# Designing a minibinder against ribosome-binding factor A

The starting design was a 66-residue minibinder of two helices joined by a loop: SKEEKIEKIRRKLENHIRDLEEEIRSLEKFVEKNPDSPPYFNALEFIEEHKELLKYAEEILEKVDQ

Its target was ribosome-binding factor A from Bacteria candidate phyla: MRIEKVNELISQELGRIIQEEIEFEPGVMATIMRTDTSETLENATVYISIFPEAKRGSAIGLLNEKIGDLQKLLNRRLFLRFVPKILFKIDDSVVFLSELDKTFDEIREK

Structure prediction before any mutation:
Amino acid sequence: MRIEKVNELISQELGRIIQEEIEFEPGVMATIMRTDTSETLENATVYISIFPEAKRGSAIGLLNEKIGDLQKLLNRRLFLRFVPKILFKIDDSVVFLSELDKTFDEIREK
Amino acid sequence: SKEEKIEKIRRKLENHIRDLEEEIRSLEKFVEKNPDSPPYFNALEFIEEHKELLKYAEEILEKVDQ
């Protein structure tokens, strides 16, 4: 199975699990933006967009507090021989996009 | 190869655009269901932020497709 497919499966199923199991403070919005699974399939970094910014710390703290339970649920929902260990990080979409833009320009540079 | 690296960038961009579009749709549905609630104003700002990111991602993809 390609790493891109693993990323997609984790994002889809973990997103549903978080929606079902995690009760954020009122007004807090959290969404998985992307998942980056290591080539060894041992670890997956899950990038979370959290709004408003003032609530990022508390929201990511809640996710980390529940990470063991979230991992168990993910393991049961994915029919993979090896389900990567998840790690949450705050998504910085501007940085992600600017790095892709820069990398593309470098590849095209004469 | 150079072509393989470009294709990897294209896939990452396309996946990110899809994710942004899905999040925008989810936020718009939230706003529709929760008018005048305390989180309503925050969600509107979040939608605008994501639309700007979507525009940025689409501009990069257009450059890649040239």

Binder I6, I9, L13, L53, A57 and I60 lay along the target helix bearing L97, L100 and F104, while binder K63 formed salt bridges with target D101 and D105. Toward the loop, the binder covered target strand residues M29, T31, M33 and F51. All structures and binding outcomes here were computed, and none was measured.

## 1. K12->N + L20->I + F46->Y + E49->Q

Binder K12 touched target L100, L20 touched target M33, F46 covered target M29, S49 and F51, and E49 grazed target F51. Predicted binding was essentially unchanged, so the starting design stayed. Y46 hydrogen-bonded to target S49 but left target M29, and I20 loosened, possibly an even trade.

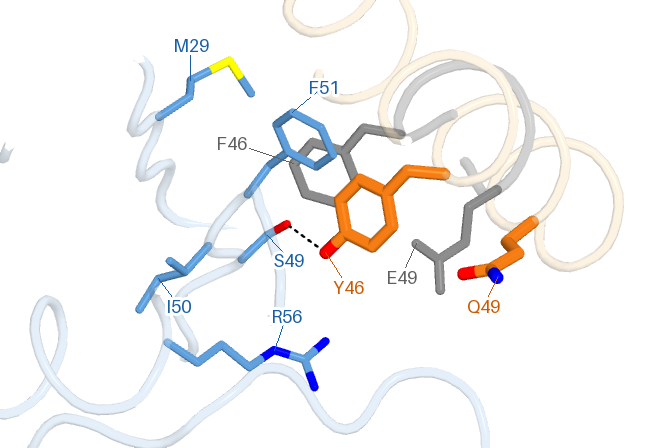
F46->Y + E49->Q near target M29, S49 and F51, with old side chains gray, new ones orange and target residues blue. Throughout, dashed lines are the polar contacts of just the one model drawn; the description keeps to bonds found in a majority of the models.

## 2. I6->L + K12->R + L27->M + F46->D

Binder I6 rested on target F104 and I107, K12 on target L100, and both L27 and F46 on target M29. The mutant performed about the same in silico and was set aside. L6 kept its partners, R12 added target F96, and M27 moved to target F51. D46 hydrogen-bonded to the target E53 backbone, perhaps offset by repulsion between the acids.

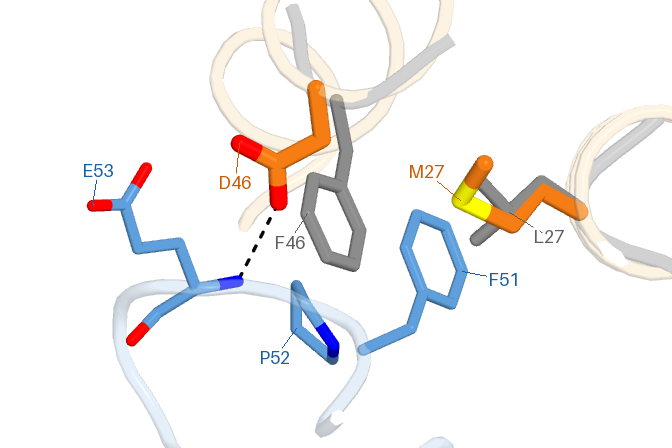
F46->D + L27->M near target F51, P52 and E53, with the old binder laid onto the new pose.

## 3. H16->L

Binder H16 hydrogen-bonded to target S93 and lay against target F96 and L97. The change was predicted to stabilize the complex greatly, and this became the running best. L16 gave up the hydrogen bond but kept both hydrophobic partners, suggesting that this patch preferred a nonpolar side chain.

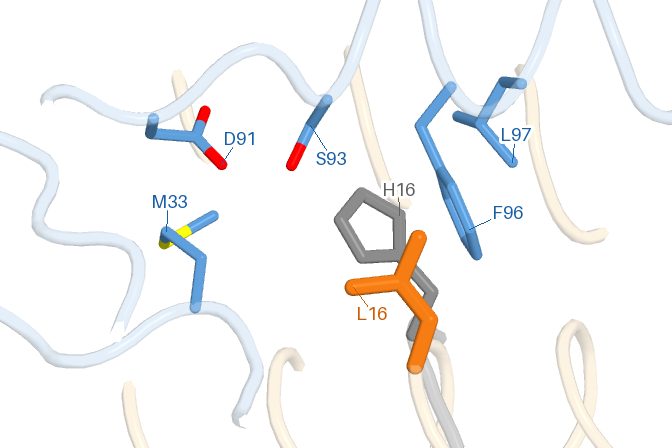
H16->L among target M33, S93, F96 and L97.

## 4. I60->L

Binder I60 sat against target L97 and D101. The calculation strongly disfavored leucine. L60 exchanged target L97 for L100, and binder H50 lost a hydrogen bond to target T31. The different branching may have disturbed the wider fit in this particular sequence.

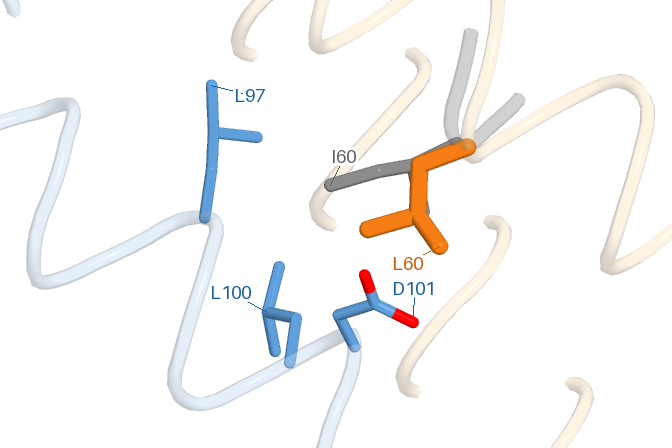
I60->L beside target L97, L100 and D101.

## 5. L13->A + E45->K + F46->K + Y56->K

Binder L13 contacted target L100, E45 target F51, F46 the target strands, and Y56 target L97. Predicted binding was sharply reduced. A13 and K56 only brushed their partners, K45 disengaged, and K46 retained just target F51. Lost hydrophobic packing was a likely cause, though no change was isolated.

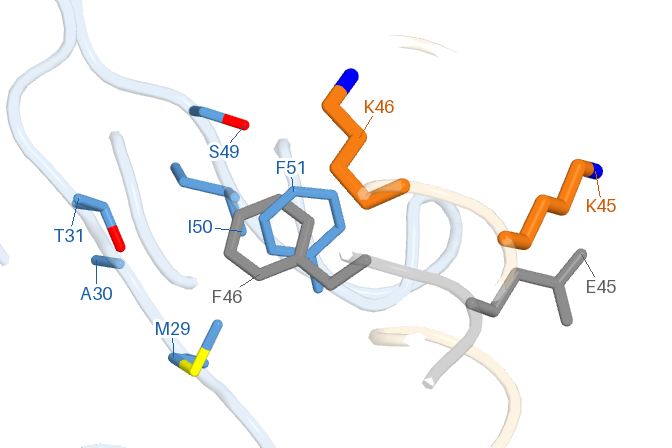
F46->K + E45->K near target M29, T31, S49 and F51.

## 6. N42->F

Binder N42 hydrogen-bonded to the target G27 backbone and touched target F51. This mutant underperformed in silico. F42 reached both residues but could not form that bond, and its ring apparently offered too little in return.

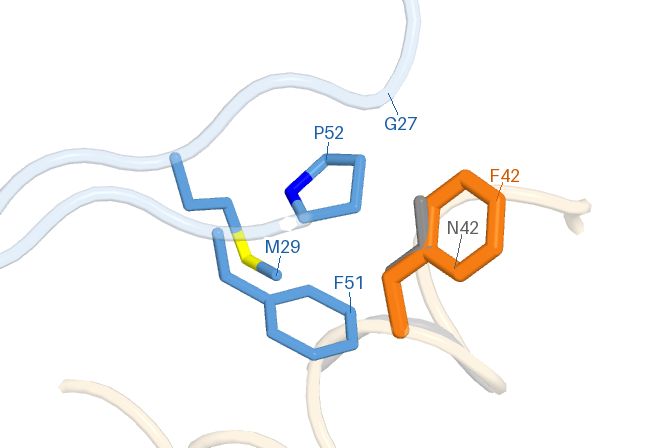
N42->F beside target G27, M29 and F51.

## 7. F30->Y + N42->D

Binder F30 leaned on target M29, while N42 bonded to the target G27 backbone. The pair was far inferior by the score. Y30 took over that bond and left target M29 for G27 and F51, while D42 kept only target F51. These contacts did not clearly explain so large a loss.

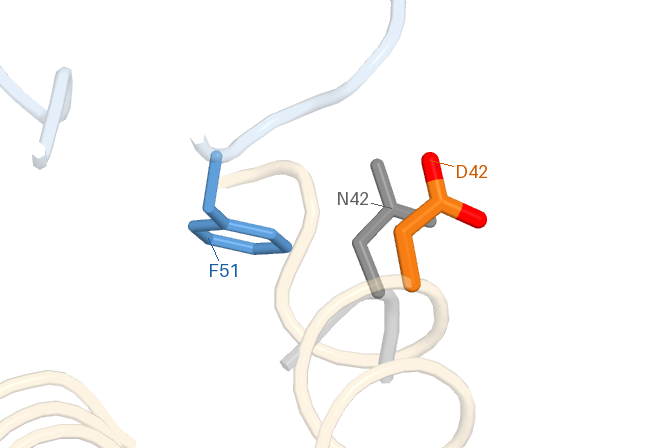
N42->D beside target F51, with the old binder laid onto the new pose.

## 8. P39->L + F46->W

In the binder loop, P39 grazed target M29; F46 spread across the target strands. Together the changes were predicted to destabilize the complex severely. Both new residues contacted target M29, while binder F30 and A43 lost it, so the added bulk may have displaced neighbors.

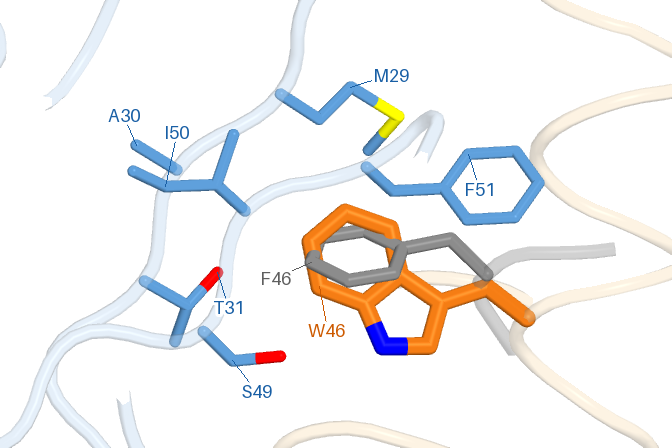
F46->W against target M29, A30, S49 and F51.

## 9. K5->Q + H50->R

Binder K5 touched target I107, and H50 met target M33 and hydrogen-bonded to target T31. Predicted binding was improved, and both changes entered the running best. Q5 stayed on target I107, while R50 formed a salt bridge with target D91. That pairing may have helped, as may a new hydrogen bond from binder N15 to target E8.

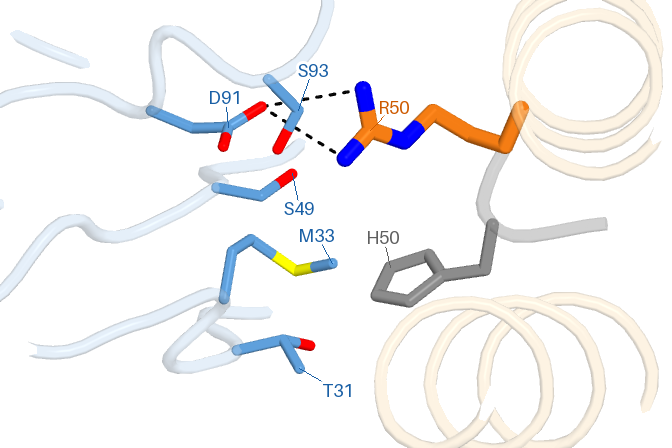
H50->R near target T31, M33 and D91.

## 10. L16->M + A57->Y

Binder L16 nestled among target M33, S93, F96 and L97, and A57 also faced target L97. The mutant underperformed badly in silico. It could not be placed reliably, so its contacts were unknown. Tyrosine may have been too large for alanine's space, but methionine could also have contributed.

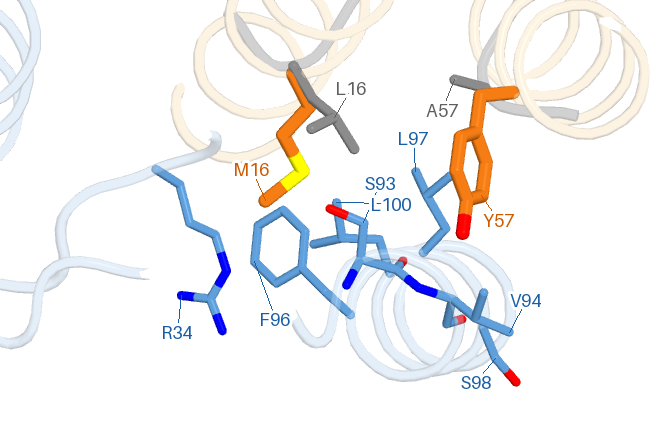
L16->M + A57->Y laid onto the earlier pose, near target S93, F96 and L97.

## 11. L20->F + E23->D

Binder L20 lay on target M33; E23 touched target T31 and hydrogen-bonded to target S49. The calculation heavily disfavored the pair. The binder shifted, and both new residues only skimmed the target. A bulkier ring and a shorter acid plausibly spoiled the fit against the strands.

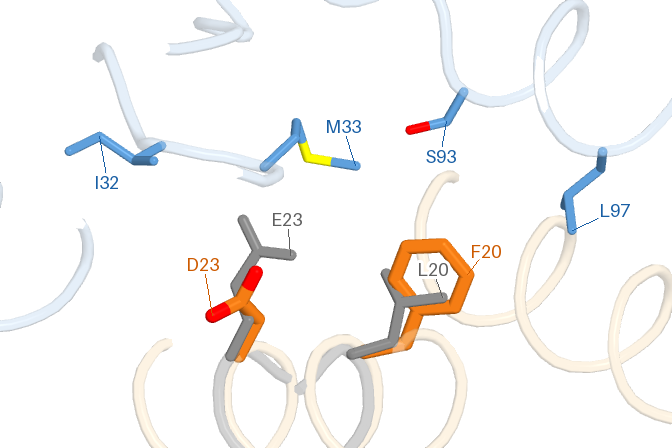
E23->D + L20->F near target I32, M33, S93 and L97, with the old binder laid onto the new pose.

## 12. K8->R + L16->Q + L53->A + A57->P

Binder K8 grazed target E4, while L16, L53 and A57 surrounded target L97. Predicted binding was greatly reduced. No dependable arrangement emerged. Glutamine and alanine probably weakened the hydrophobic cluster, and proline may have disrupted the binder's second helix.

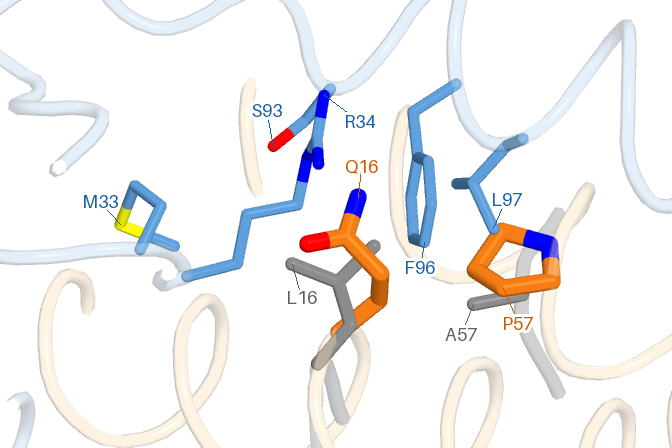
L16->Q + A57->P laid onto the earlier pose, near target M33, F96 and L97.

## 13. R11->Q + L53->F + A57->L + K63->D

Binder R11 brushed target E8, L53 and A57 met target L97, and K63 paired with target D101 and D105. By the score, the mutant was far inferior. Its placement was uncertain, but crowding around target L97 and repulsion between D63 and the target acids were both plausible.

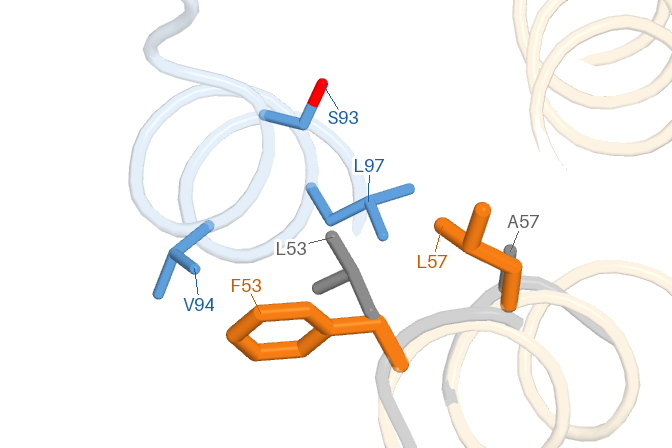
L53->F + A57->L laid onto the earlier pose, near target S93, V94 and L97.

## 14. D19->A + N42->E

Binder D19 touched target M33, and N42 target F51. The calculation favored this pair, which joined the running best. Both positions kept their partners, and binder K12 gained a salt bridge to target E4. Removing a charge beside methionine may have helped, although neither change was tested alone.

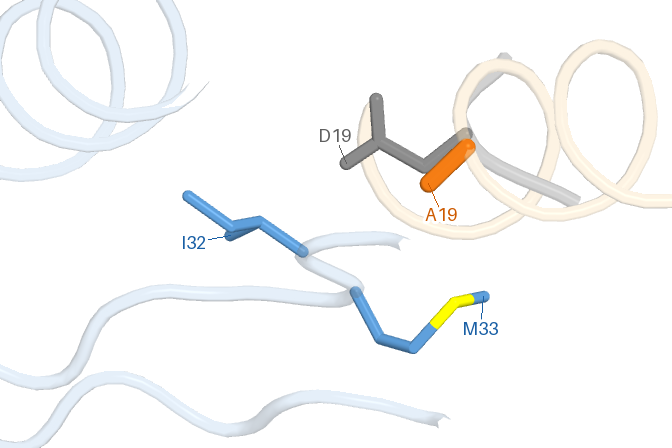
D19->A beside target I32 and M33.

## 15. N15->T + F46->K

Binder N15 hydrogen-bonded to target E8, and F46 by now contacted only target F51. With predicted binding about unchanged, the running best stood. Both new residues made only glancing contact, but binder F30 reached target F51 and E42 bonded to the target E53 backbone, perhaps compensating.

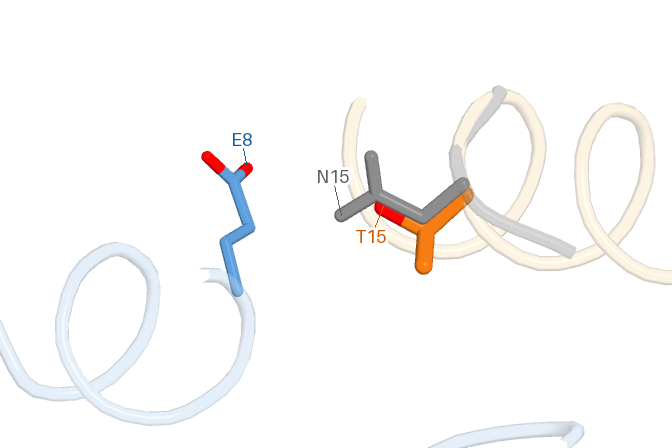
N15->T beside target E8.

## 16. E14->K + P39->D + F46->K + D65->N

Binder E14 and D65 had no lasting target contact, while P39 grazed target F51 and F46 rested on it. This mutant outperformed the running best in silico and replaced it. D39 settled against target F51 and P52, K46 brushed target S49, and K14 and N65 stayed off the interface. Since mutant 15 also carried K46, the gain plausibly involved the other changes, perhaps through closer loop packing.

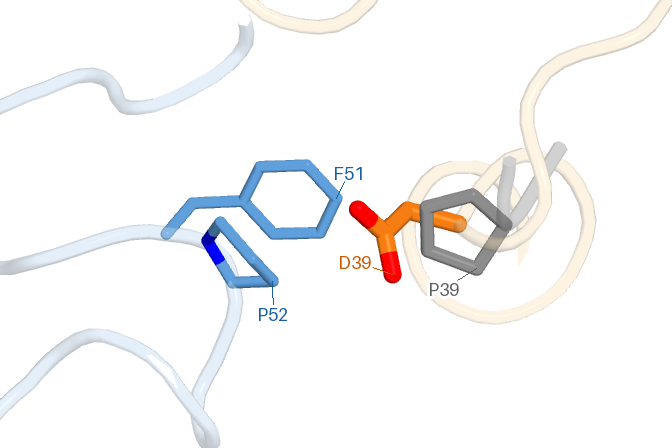
P39->D beside target F51 and P52.

## 17. L16->I + I60->L

Binder L16 contacted target M33, S93, F96 and L97, and I60 met target L97 and D101. The calculation had no clear preference, so neither change was kept. I16 retained target M33 and L97, while L60 again moved to target L100. The contacts did not explain why L60 was tolerated here but not in mutant 4.

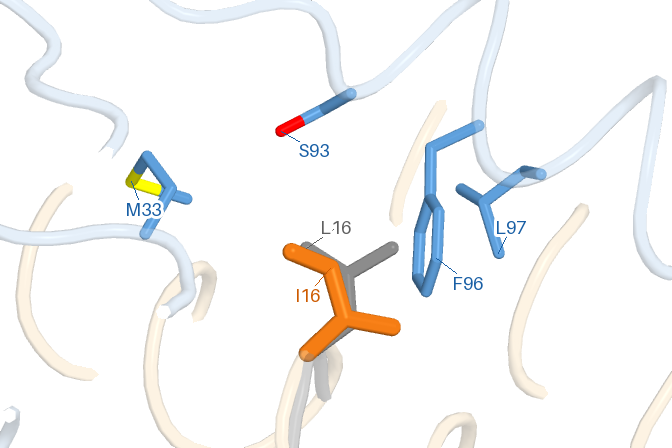
L16->I among target M33, S93, F96 and L97.

## 18. K12->L + R50->L

Binder K12 touched target E4, F96 and L100, and R50 paired with target D91. The mutant was roughly level by the score and was not adopted. L12 kept target F96 and L100, while L50 lost contact. Either the salt bridge was dispensable or the more hydrophobic L12 offset its loss.

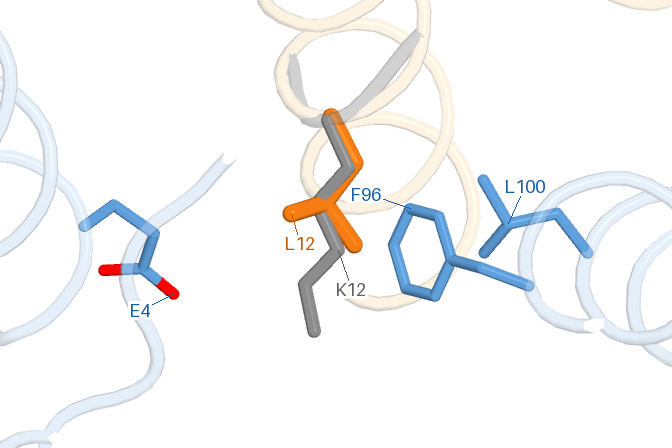
K12->L near target E4, F96 and L100.

## The final design and what the target wants

Mutant 16 was the overall best: SKEEQIEKIRRKLKNLIRALEEEIRSLEKFVEKNPDSPDYFEALEKIEERKELLKYAEEILEKVNQ

It carried K5->Q + E14->K + H16->L + D19->A + P39->D + N42->E + F46->K + H50->R + D65->N. Its predicted binding was greatly improved over the start, with a confidently modelled interface.

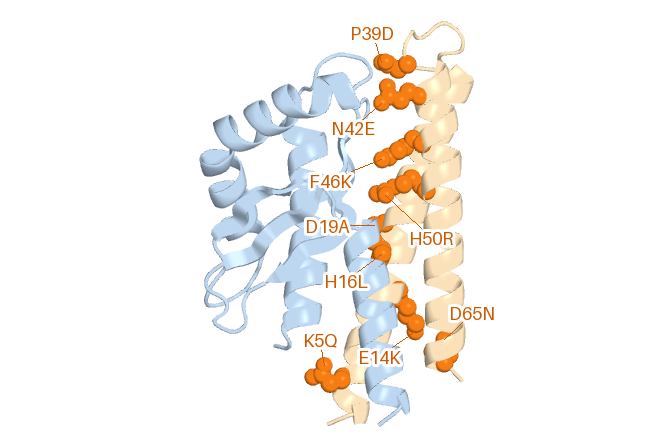
The final complex, with the target pale blue, the binder pale orange and side chains that differ from the start as orange spheres.

Above all, the predictions favored an aliphatic residue at binder position 16, against target F96 and L97. Leucine gave the only gain traced to a single change, and isoleucine was tolerated in combination. The favored designs also kept nonpolar I6, I9, L13, L53, A57 and I60 along the target helix, positive K63 beside target D101 and D105, and L20 and the long acid E23 on the target strands.

In combinations, the predictions favored a small A19 against target M33, R50 near target D91, and acidic D39 and E42 around target F51 and P52. Binder positions 12 and 46 accepted varied chemistry, and 46 did not need a ring.

The predictions disfavored phenylalanine at binder position 42 and, on its own, leucine at 60. They also went against mutants that enlarged binder L20, L53 or A57, stripped hydrophobic contact from the target helix, or reversed the charge of K63, although those warnings came from grouped changes.